Researcher: The target is a bacterial acyl carrier protein: MNSREKIRHFVVDNFLFGEDSSLKWDTSFLDDGIVDSTGILELVAFLESEFGVRIADDELVPDNLDSINKVARFIDRKLGGEPLQLSPSLMIA

The starting nanobody, numbered sequentially along its chain, is: QVQLQESGGGLVQAGGSLRLSCAASGNYSSGDPMGWYRQAPGKEREFVAAIFSKGHTIYADSVKGRFTISRDNAKNTVYLQMNSLKPEDTAVYYCASRNRTYWGQGTQVTVSS

Predicted structure:
């Protein structure tokens, strides 16, 4: 099962009563109320355990977590070892 | 801990209506998602309907247009209005919390032909 399928199965089982007919890959978790703030923490715990990643508090943002596709892209970045994007201000440290 | 209690089941003739209630108590947050399931003799428990924190609802195809889920957040109660009942709707109806960790005891609905 690929990353998106694993994430979809978790969301359906934990937040959608096992019913997946309304869940699309880009369905907003926040706009529909599918995942609340406590649910985000449960999702993060699942992602860390399932994919062996660590998710920092400053990464808990809608751009990373608000749909299956967003979560999958975020996890793929962490697993793929994408190079750090250093800004000029970060380089002076 | 959350306690869920169903009520409103009974015997009704085909074409009739019933309204089920699911009262939540304990460590329940008002507006938390709630769902209804049913289990007929010899069959697996199946999804019926759910209502979410922002009022969005979902229904199994077999009940769309006949059943309506709603809630009264002041009473921490979720309702299932069942219209145009059919014998195949005969089952024990259960309410369940968001992650299906907490379940009610169930209420029997029997639809006679």
């Amino acid at each position: 099962m690929n990353s998106r399928e694993k994430i979809r199965h978790f969301v359906v089982d934990n937040f959608l009563f096992g019913e997946d007919s309304s869940l699309k890959w880009d369905t907003s978790f926040l706009d529909d109320g599918i995942v609340d703030s406590t649910g985000i923490l449960e999702l993060v715990a699942f992602l860390e355990s399932e994919f062996g990643v660590r998710i920092a508090d400053d990464e808990l943002v809608p751009d990373n977590l608000d749909s299956i596709n967003k979560v999958a892209r975020f996890i793929d970045r962490k697993l793929g070892g994408e190079p750090l994007q250093l800004s000029p201000s970060l380089m002076i440290a | 801990q959350v306690q869920l209690q169903e009520s409103g089941g009974g015997l009704v003739q085909a074409g009739g209506s019933l309204r089920l209630s699911c009262a939540a108590s304990g460590n329940y947050s008002s507006g938390d998602p709630m769902g209804w399931y049913r289990q007929a003799p010899g069959k697996e428990r199946e999804f019926v309907a759910a209502i979410f924190s922002k009022g969005h609802t979902i229904y199994a195809d077999s009940v769309k247009g006949r059943f309506t889920i709603s809630r009264d957040n002041a009473k921490n109660t979720v309702y299932l209005q069942m219209n145009s009942l059919k014998p195949e709707d005969t089952a024990v109806y259960y309410c369940a919390s968001r992650n299906r960790t907490y379940w009610g005891q169930g209420t029997q609905v029997t639809v006679s032909s």

Modeller: All structures and outcomes here are computer predictions, not measurements.

Researcher: The first trial changes the binder's Pro33 to Ile in CDR1 and Ser97 to Thr in CDR3. What happens?

Modeller: The pair is predicted to weaken binding. Pro33 rests against the target's Phe17, which Ser97 only grazes. The variant has no reliable pose, so neither mutation can be singled out, and the starting design remains the template.

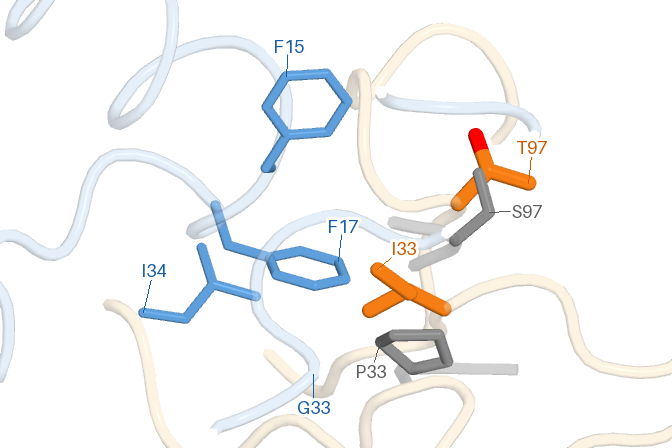
Pro33 to Ile and Ser97 to Thr near the target's Phe17, with old side chains in gray, new ones in orange and target residues in blue. Each close-up shows one of several predicted models, with close polar atoms joined by dashes; some don't hold up in repeat predictions, and the text doesn't count them.

Researcher: What about Phe52 to Tyr and Ser53 to Phe, both in CDR2?

Modeller: The predicted effect is neutral. Tyr52 keeps Phe52's packing on the target's Leu16 and Phe17. Where Ser53 skims the target's Gly33, Phe53 forms a backbone hydrogen bond with it and lies along Gly33 to Asp36. Losses elsewhere may offset this, including the hydrogen bond from the binder's Arg100 to the target's Asp13 backbone. The template stays.

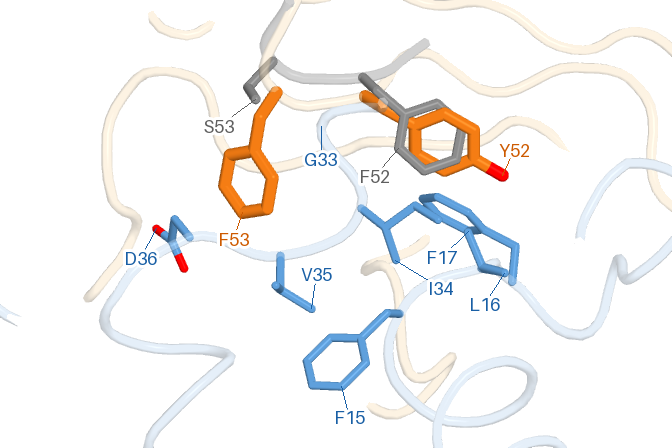
Phe52 to Tyr and Ser53 to Phe, with the target's Leu16, Phe17 and Gly33 to Asp36.

Researcher: And Gly35 to Arg in CDR1, with Ser53 to Asp?

Modeller: The modelled interaction gets weaker, and both are dropped. Gly35 sits at the edge of the target's Phe17, and Ser53 beside its Gly33. Arginine might crowd the ring, or aspartate might be repelled by this acidic target, but with no dependable pose these are guesses.

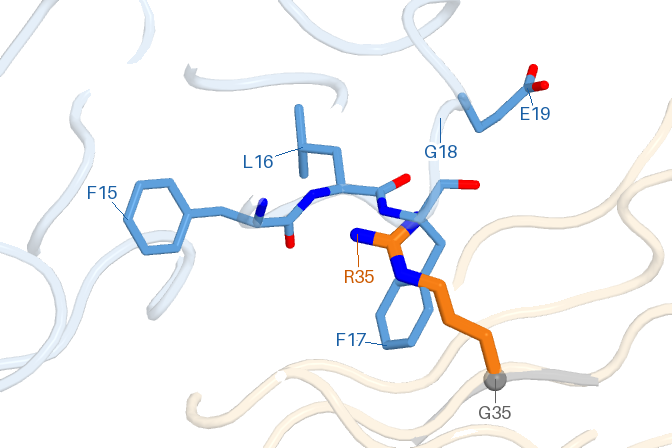
Gly35 to Arg, laid onto the earlier design's pose, beside the target's Phe15 to Glu19.

Researcher: How about His56 to Lys in CDR2 and Ser97 to Arg?

Modeller: They are predicted to be beneficial, and both enter the template. His56 hardly reaches the target's Asp32, whereas the longer, positively charged Lys56 packs against it and forms a salt bridge. Arg97 only brushes the target's Phe17, as serine does. The salt bridge is the likelier cause, though the mutations are not separated.

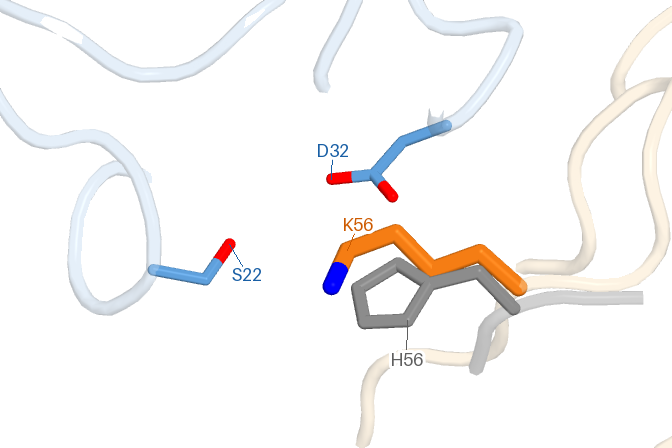
His56 to Lys, with the target's Ser22 and Asp32.

Researcher: Next come Phe52 to Leu and Arg97 to Thr.

Modeller: The modelled interaction gets stronger, so both are carried forward. Phe52 contacts the target's Leu16 and Phe17, while Leu52 contacts Phe17 and Ile34. A smaller, flexible hydrophobic side chain may settle better among them. Position 97 stays marginal to Phe17, although removing its arginine could also contribute.

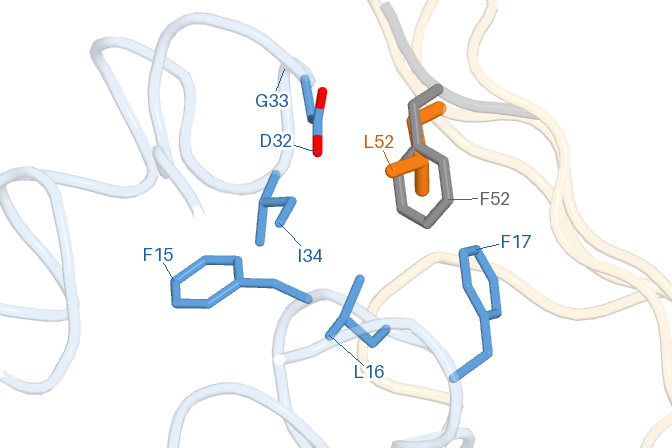
Phe52 to Leu among the target's Leu16, Phe17 and Ile34.

Researcher: What do Ile58 to Val in CDR2 and Arg98 to Leu in CDR3 do?

Modeller: They are predicted to be strongly deleterious and are not kept. In the template, Ile58 leans on the target's Glu19. Arg98 hydrogen-bonds to the target's Asn14 backbone, packs against Phe15 and Phe17, and forms a salt bridge with Glu42. Leucine's side chain can make neither polar contact, which may matter, but the variant has no trustworthy pose to confirm it.

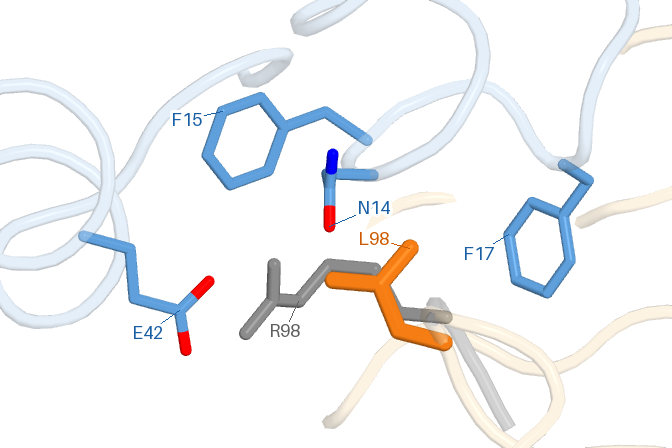
Arg98 to Leu, with the target's Asn14, Phe15, Phe17 and Glu42.

Researcher: Suppose Lys54 changes to Asp in CDR2, and Ala96 to Thr in CDR3.

Modeller: Predicted binding is essentially unchanged, as is the template. Lys54 hydrogen-bonds to the target's Leu30 backbone and touches Gly33. Asp54 bonds to the Gly33 backbone instead, packing there and on Asp32. Thr96 reaches the target's Phe17 more fully than alanine does, but the binder's Tyr37 and Leu52 stop packing on that ring. The gains and losses may cancel.

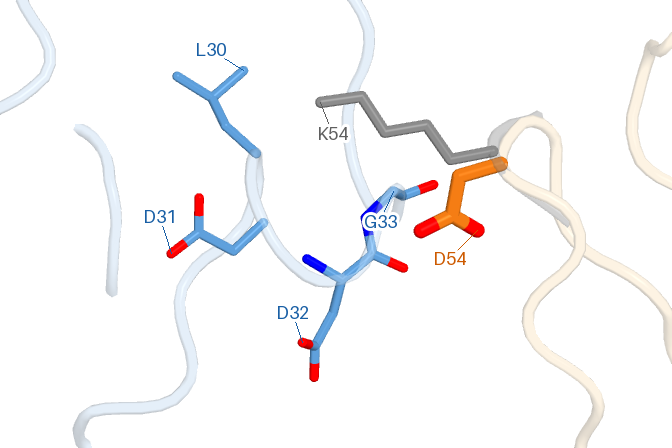
Lys54 to Asp beside the target's Leu30 to Gly33.

Researcher: And Lys54 to Gly together with Arg98 to Trp?

Modeller: The predicted effect is strongly negative, so neither stays. Glycine removes the side chain reaching the target's Leu30, while tryptophan puts a bulky, uncharged ring system where arginine meets Asn14 and Glu42. Either could be costly, and no convincing pose emerges to tell them apart.

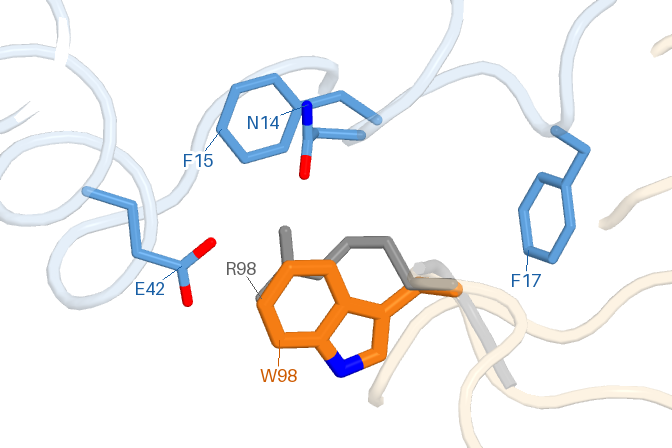
Arg98 to Trp, laid onto the earlier design's pose, with the target's Asn14, Phe15, Phe17 and Glu42.

Researcher: What about Lys54 to Ser with Arg98 to Val?

Modeller: This combination is predicted to weaken binding and is set aside. Ser54 hydrogen-bonds to the target's Gly33 backbone in place of Leu30. Val98 still packs on the target's Phe15 and Phe17, but loses the bonds to Asn14 and Glu42. The binder's Ser53 also loses a hydrogen bond to Gly33, and Lys56 its packing on Asp32. Hydrophobic contact at 98 may not be enough, though the mutations are confounded.

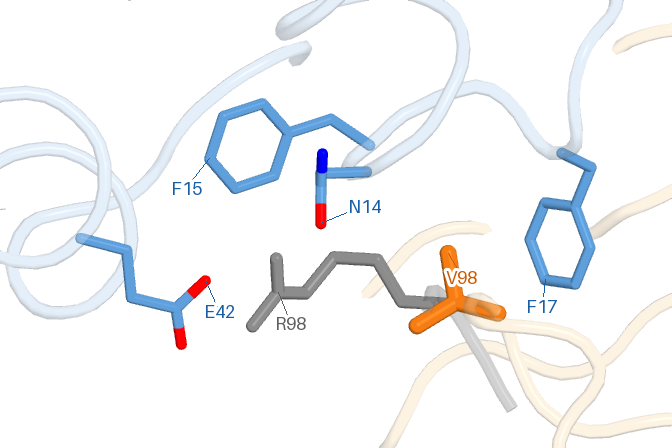
Arg98 to Val, with the target's Asn14, Phe15, Phe17 and Glu42.

Researcher: What does Arg98 to Asn do alone?

Modeller: It is predicted to strengthen binding, and it joins the template. Asn98 gives up the target's Asn14 and Glu42 but keeps the packing on Phe15 and Phe17. It hydrogen-bonds to the Phe15 backbone, and its own backbone pairs with that of Phe17. The binder's Leu52 also shifts from Phe17 to Leu16. The Glu42 salt bridge is evidently dispensable, perhaps because a short amide allows close bonding to this stretch of backbone.

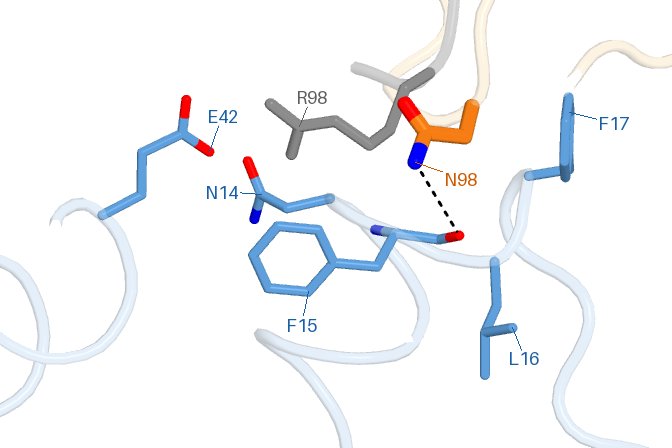
Arg98 to Asn, with the target's Asn14 to Phe17 and Glu42.

Researcher: Then Leu52 to Ile and Asn98 to Ser?

Modeller: The modelled interaction gets much weaker, and the template stands. Ile52 contacts the target's Ile34 instead of Leu16. Ser98 hydrogen-bonds to the target's Asn14 backbone instead of Phe15, keeping the other contacts of Asn98. The binder's Ser53 loses its bond to the target's Gly33. Isoleucine's branching near the backbone might disturb CDR2, but these modest shifts don't fully explain so large a drop.

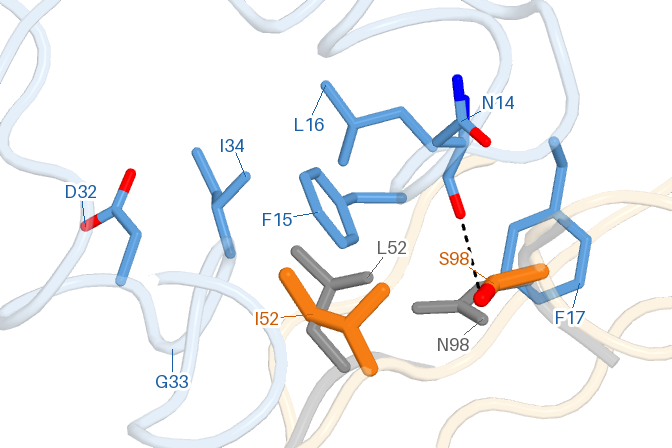
Leu52 to Ile and Asn98 to Ser, with the target's Asn14 to Phe17 and Asp32 to Ile34.

Researcher: How does Arg100 to Lys, in CDR3, fare?

Modeller: It is predicted to be highly deleterious, so arginine stays. Arg100 forms a salt bridge with the target's Asp13 and packs on Phe17, whereas Lys100 scarcely reaches Asp13. The binder's Asn98 also loses both hydrogen bonds, and Asn99 its contact with the target's Asn14. Charge alone is insufficient: arginine's longer reach and flat guanidinium group probably help hold the whole loop in place.

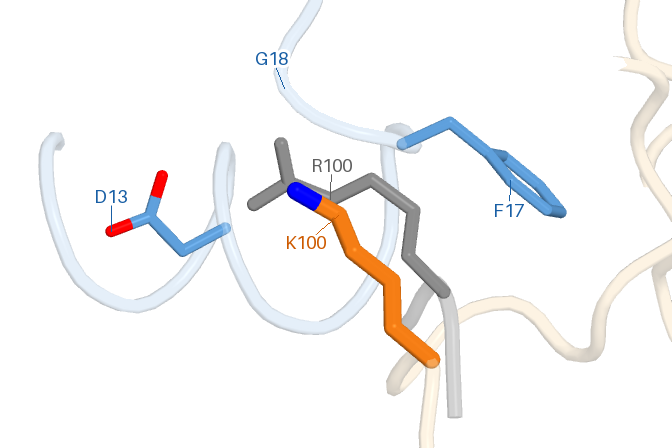
Arg100 to Lys, with the target's Asp13, Phe17 and Gly18.

Researcher: What about Met34 to Leu in CDR1 and Ala96 to Val?

Modeller: The predicted effect is positive, and the template takes both. Val96 packs against the target's Phe17, which alanine only grazes, while position 34 remains peripheral to it. The binder's Ile58 gains contact with the target's Ser22, though Tyr37 stops packing on Phe17 and Asn98 loses its bond to Phe15. Valine plausibly fills space beside the ring, but Leu34 may share the credit.

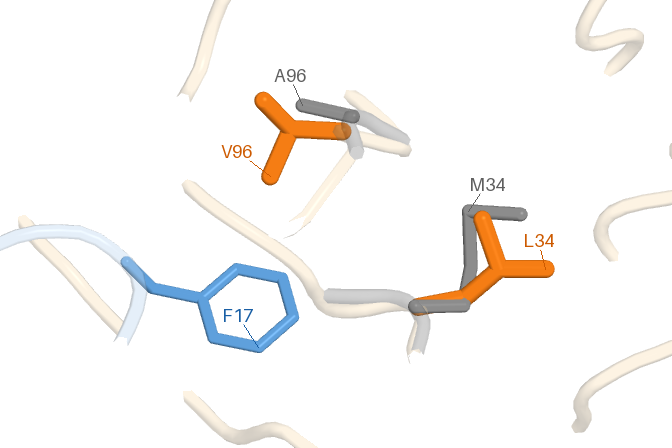
Met34 to Leu and Ala96 to Val near the target's Phe17.

Researcher: And Leu52 to Tyr with Asn99 to Gly, in CDR3?

Modeller: They are predicted to weaken binding sharply and are discarded. The template's Leu52 rests on the target's Leu16, and Asn99 on its Asn14. The variant cannot be placed reliably. Tyr52 appears in an earlier neutral pair, so I suspect the glycine, which removes a side chain and may loosen CDR3, but the template has changed since then.

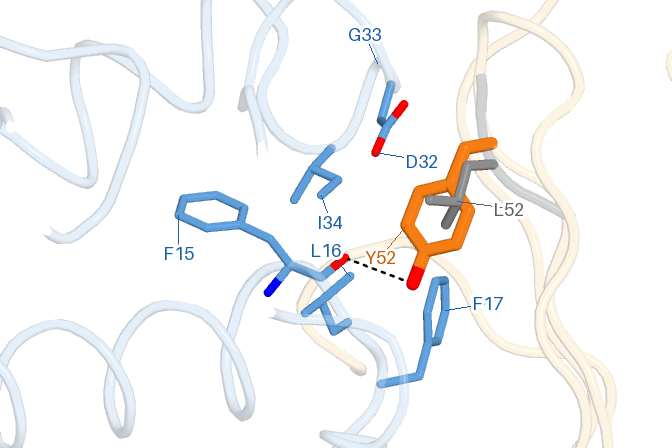
Leu52 to Tyr, with the target's Phe15 to Phe17 and Asp32 to Ile34.

Researcher: What happens with just Asn99 to Tyr?

Modeller: The modelled interaction gets far weaker, so Asn99 stays. Tyr99 keeps the contact with the target's Asn14, adds a backbone hydrogen bond there, and reaches Phe15 and Glu42. However, the binder's Asn98 comes off Phe15, Leu52 moves from the target's Leu16 to Ile34, and Ile58 from Ser22 to Leu16. The large ring may gain its contacts by pushing the rest of the binder out of position.

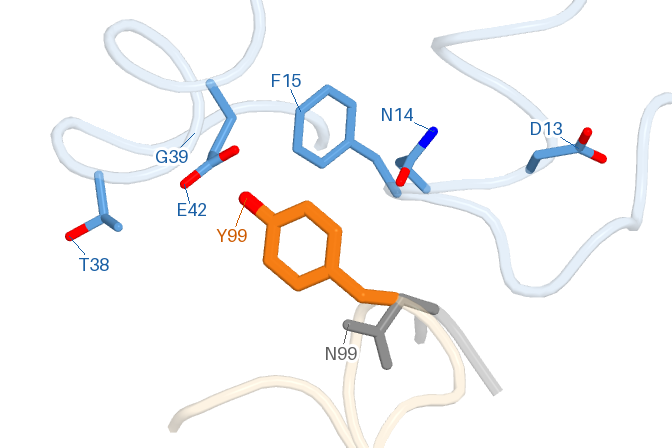
Asn99 to Tyr, with the target's Asn14, Phe15 and Glu42.

Researcher: And changing Asn98 back to Arg?

Modeller: That is predicted to be neutral, and Asn98 is retained. Arg98 recovers the target's Asn14 hydrogen bond and Glu42 salt bridge while keeping the packing on Phe15 and Phe17 and the backbone bond to Phe17. That backbone bond is absent from the earlier arginine template, which may explain why asparagine's advantage disappears here.

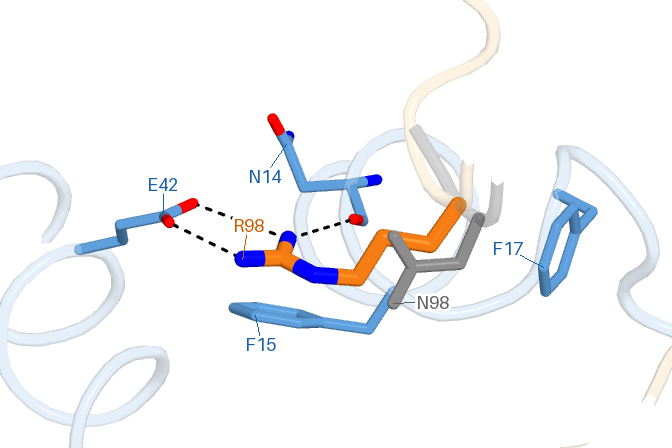
Asn98 to Arg, with the target's Asn14, Phe15, Phe17 and Glu42.

Researcher: Which design is best overall?

Modeller: The template carrying Met34 to Leu, Phe52 to Leu, His56 to Lys, Ala96 to Val, Ser97 to Thr and Arg98 to Asn. It is predicted to bind far more strongly than the start, with a confidently modelled interface: QVQLQESGGGLVQAGGSLRLSCAASGNYSSGDPLGWYRQAPGKEREFVAAILSKGKTIYADSVKGRFTISRDNAKNTVYLQMNSLKPEDTAVYYCVTNNRTYWGQGTQVTVSS

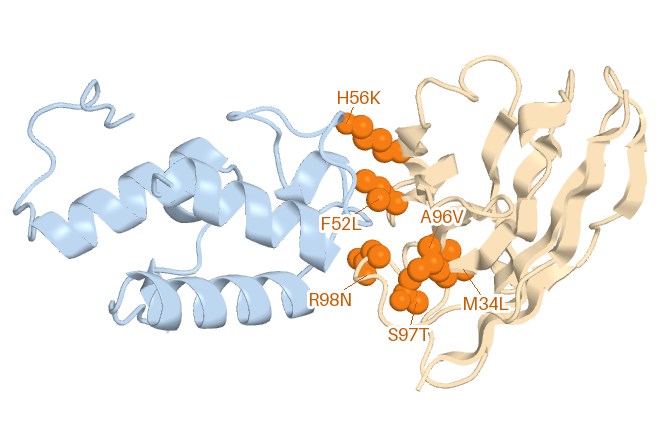
The whole final complex, with the target in pale blue, the binder in pale orange and side chains that differ from the start as orange spheres.

Researcher: So what does this target want from a binder?

Modeller: The predictions favor surrounding the target's Phe17 with hydrophobic side chains, here Pro33, Phe47, Ala50 and Val96, with Leu52 on the neighbouring Leu16. The Phe17 backbone takes hydrogen bonds from the binder's Tyr37 and position 98, where asparagine or arginine serves.

Around that core, they favor positive side chains that reach the target's aspartates: Arg100 for Asp13 and probably Lys56 for Asp32. The binder's Asn99 suits the target's Asn14, while Ser53 and Lys54 bond to the backbone at Gly33 and Leu30, though position 54 tolerates some change.

The clearest things to avoid are lysine at 100 and tyrosine at 99. Hydrophobic residues at 98 and glycine at 99 also look unfavorable, but appear only alongside other mutations. Extra contacts alone do not ensure stronger predicted binding, especially when they displace existing ones.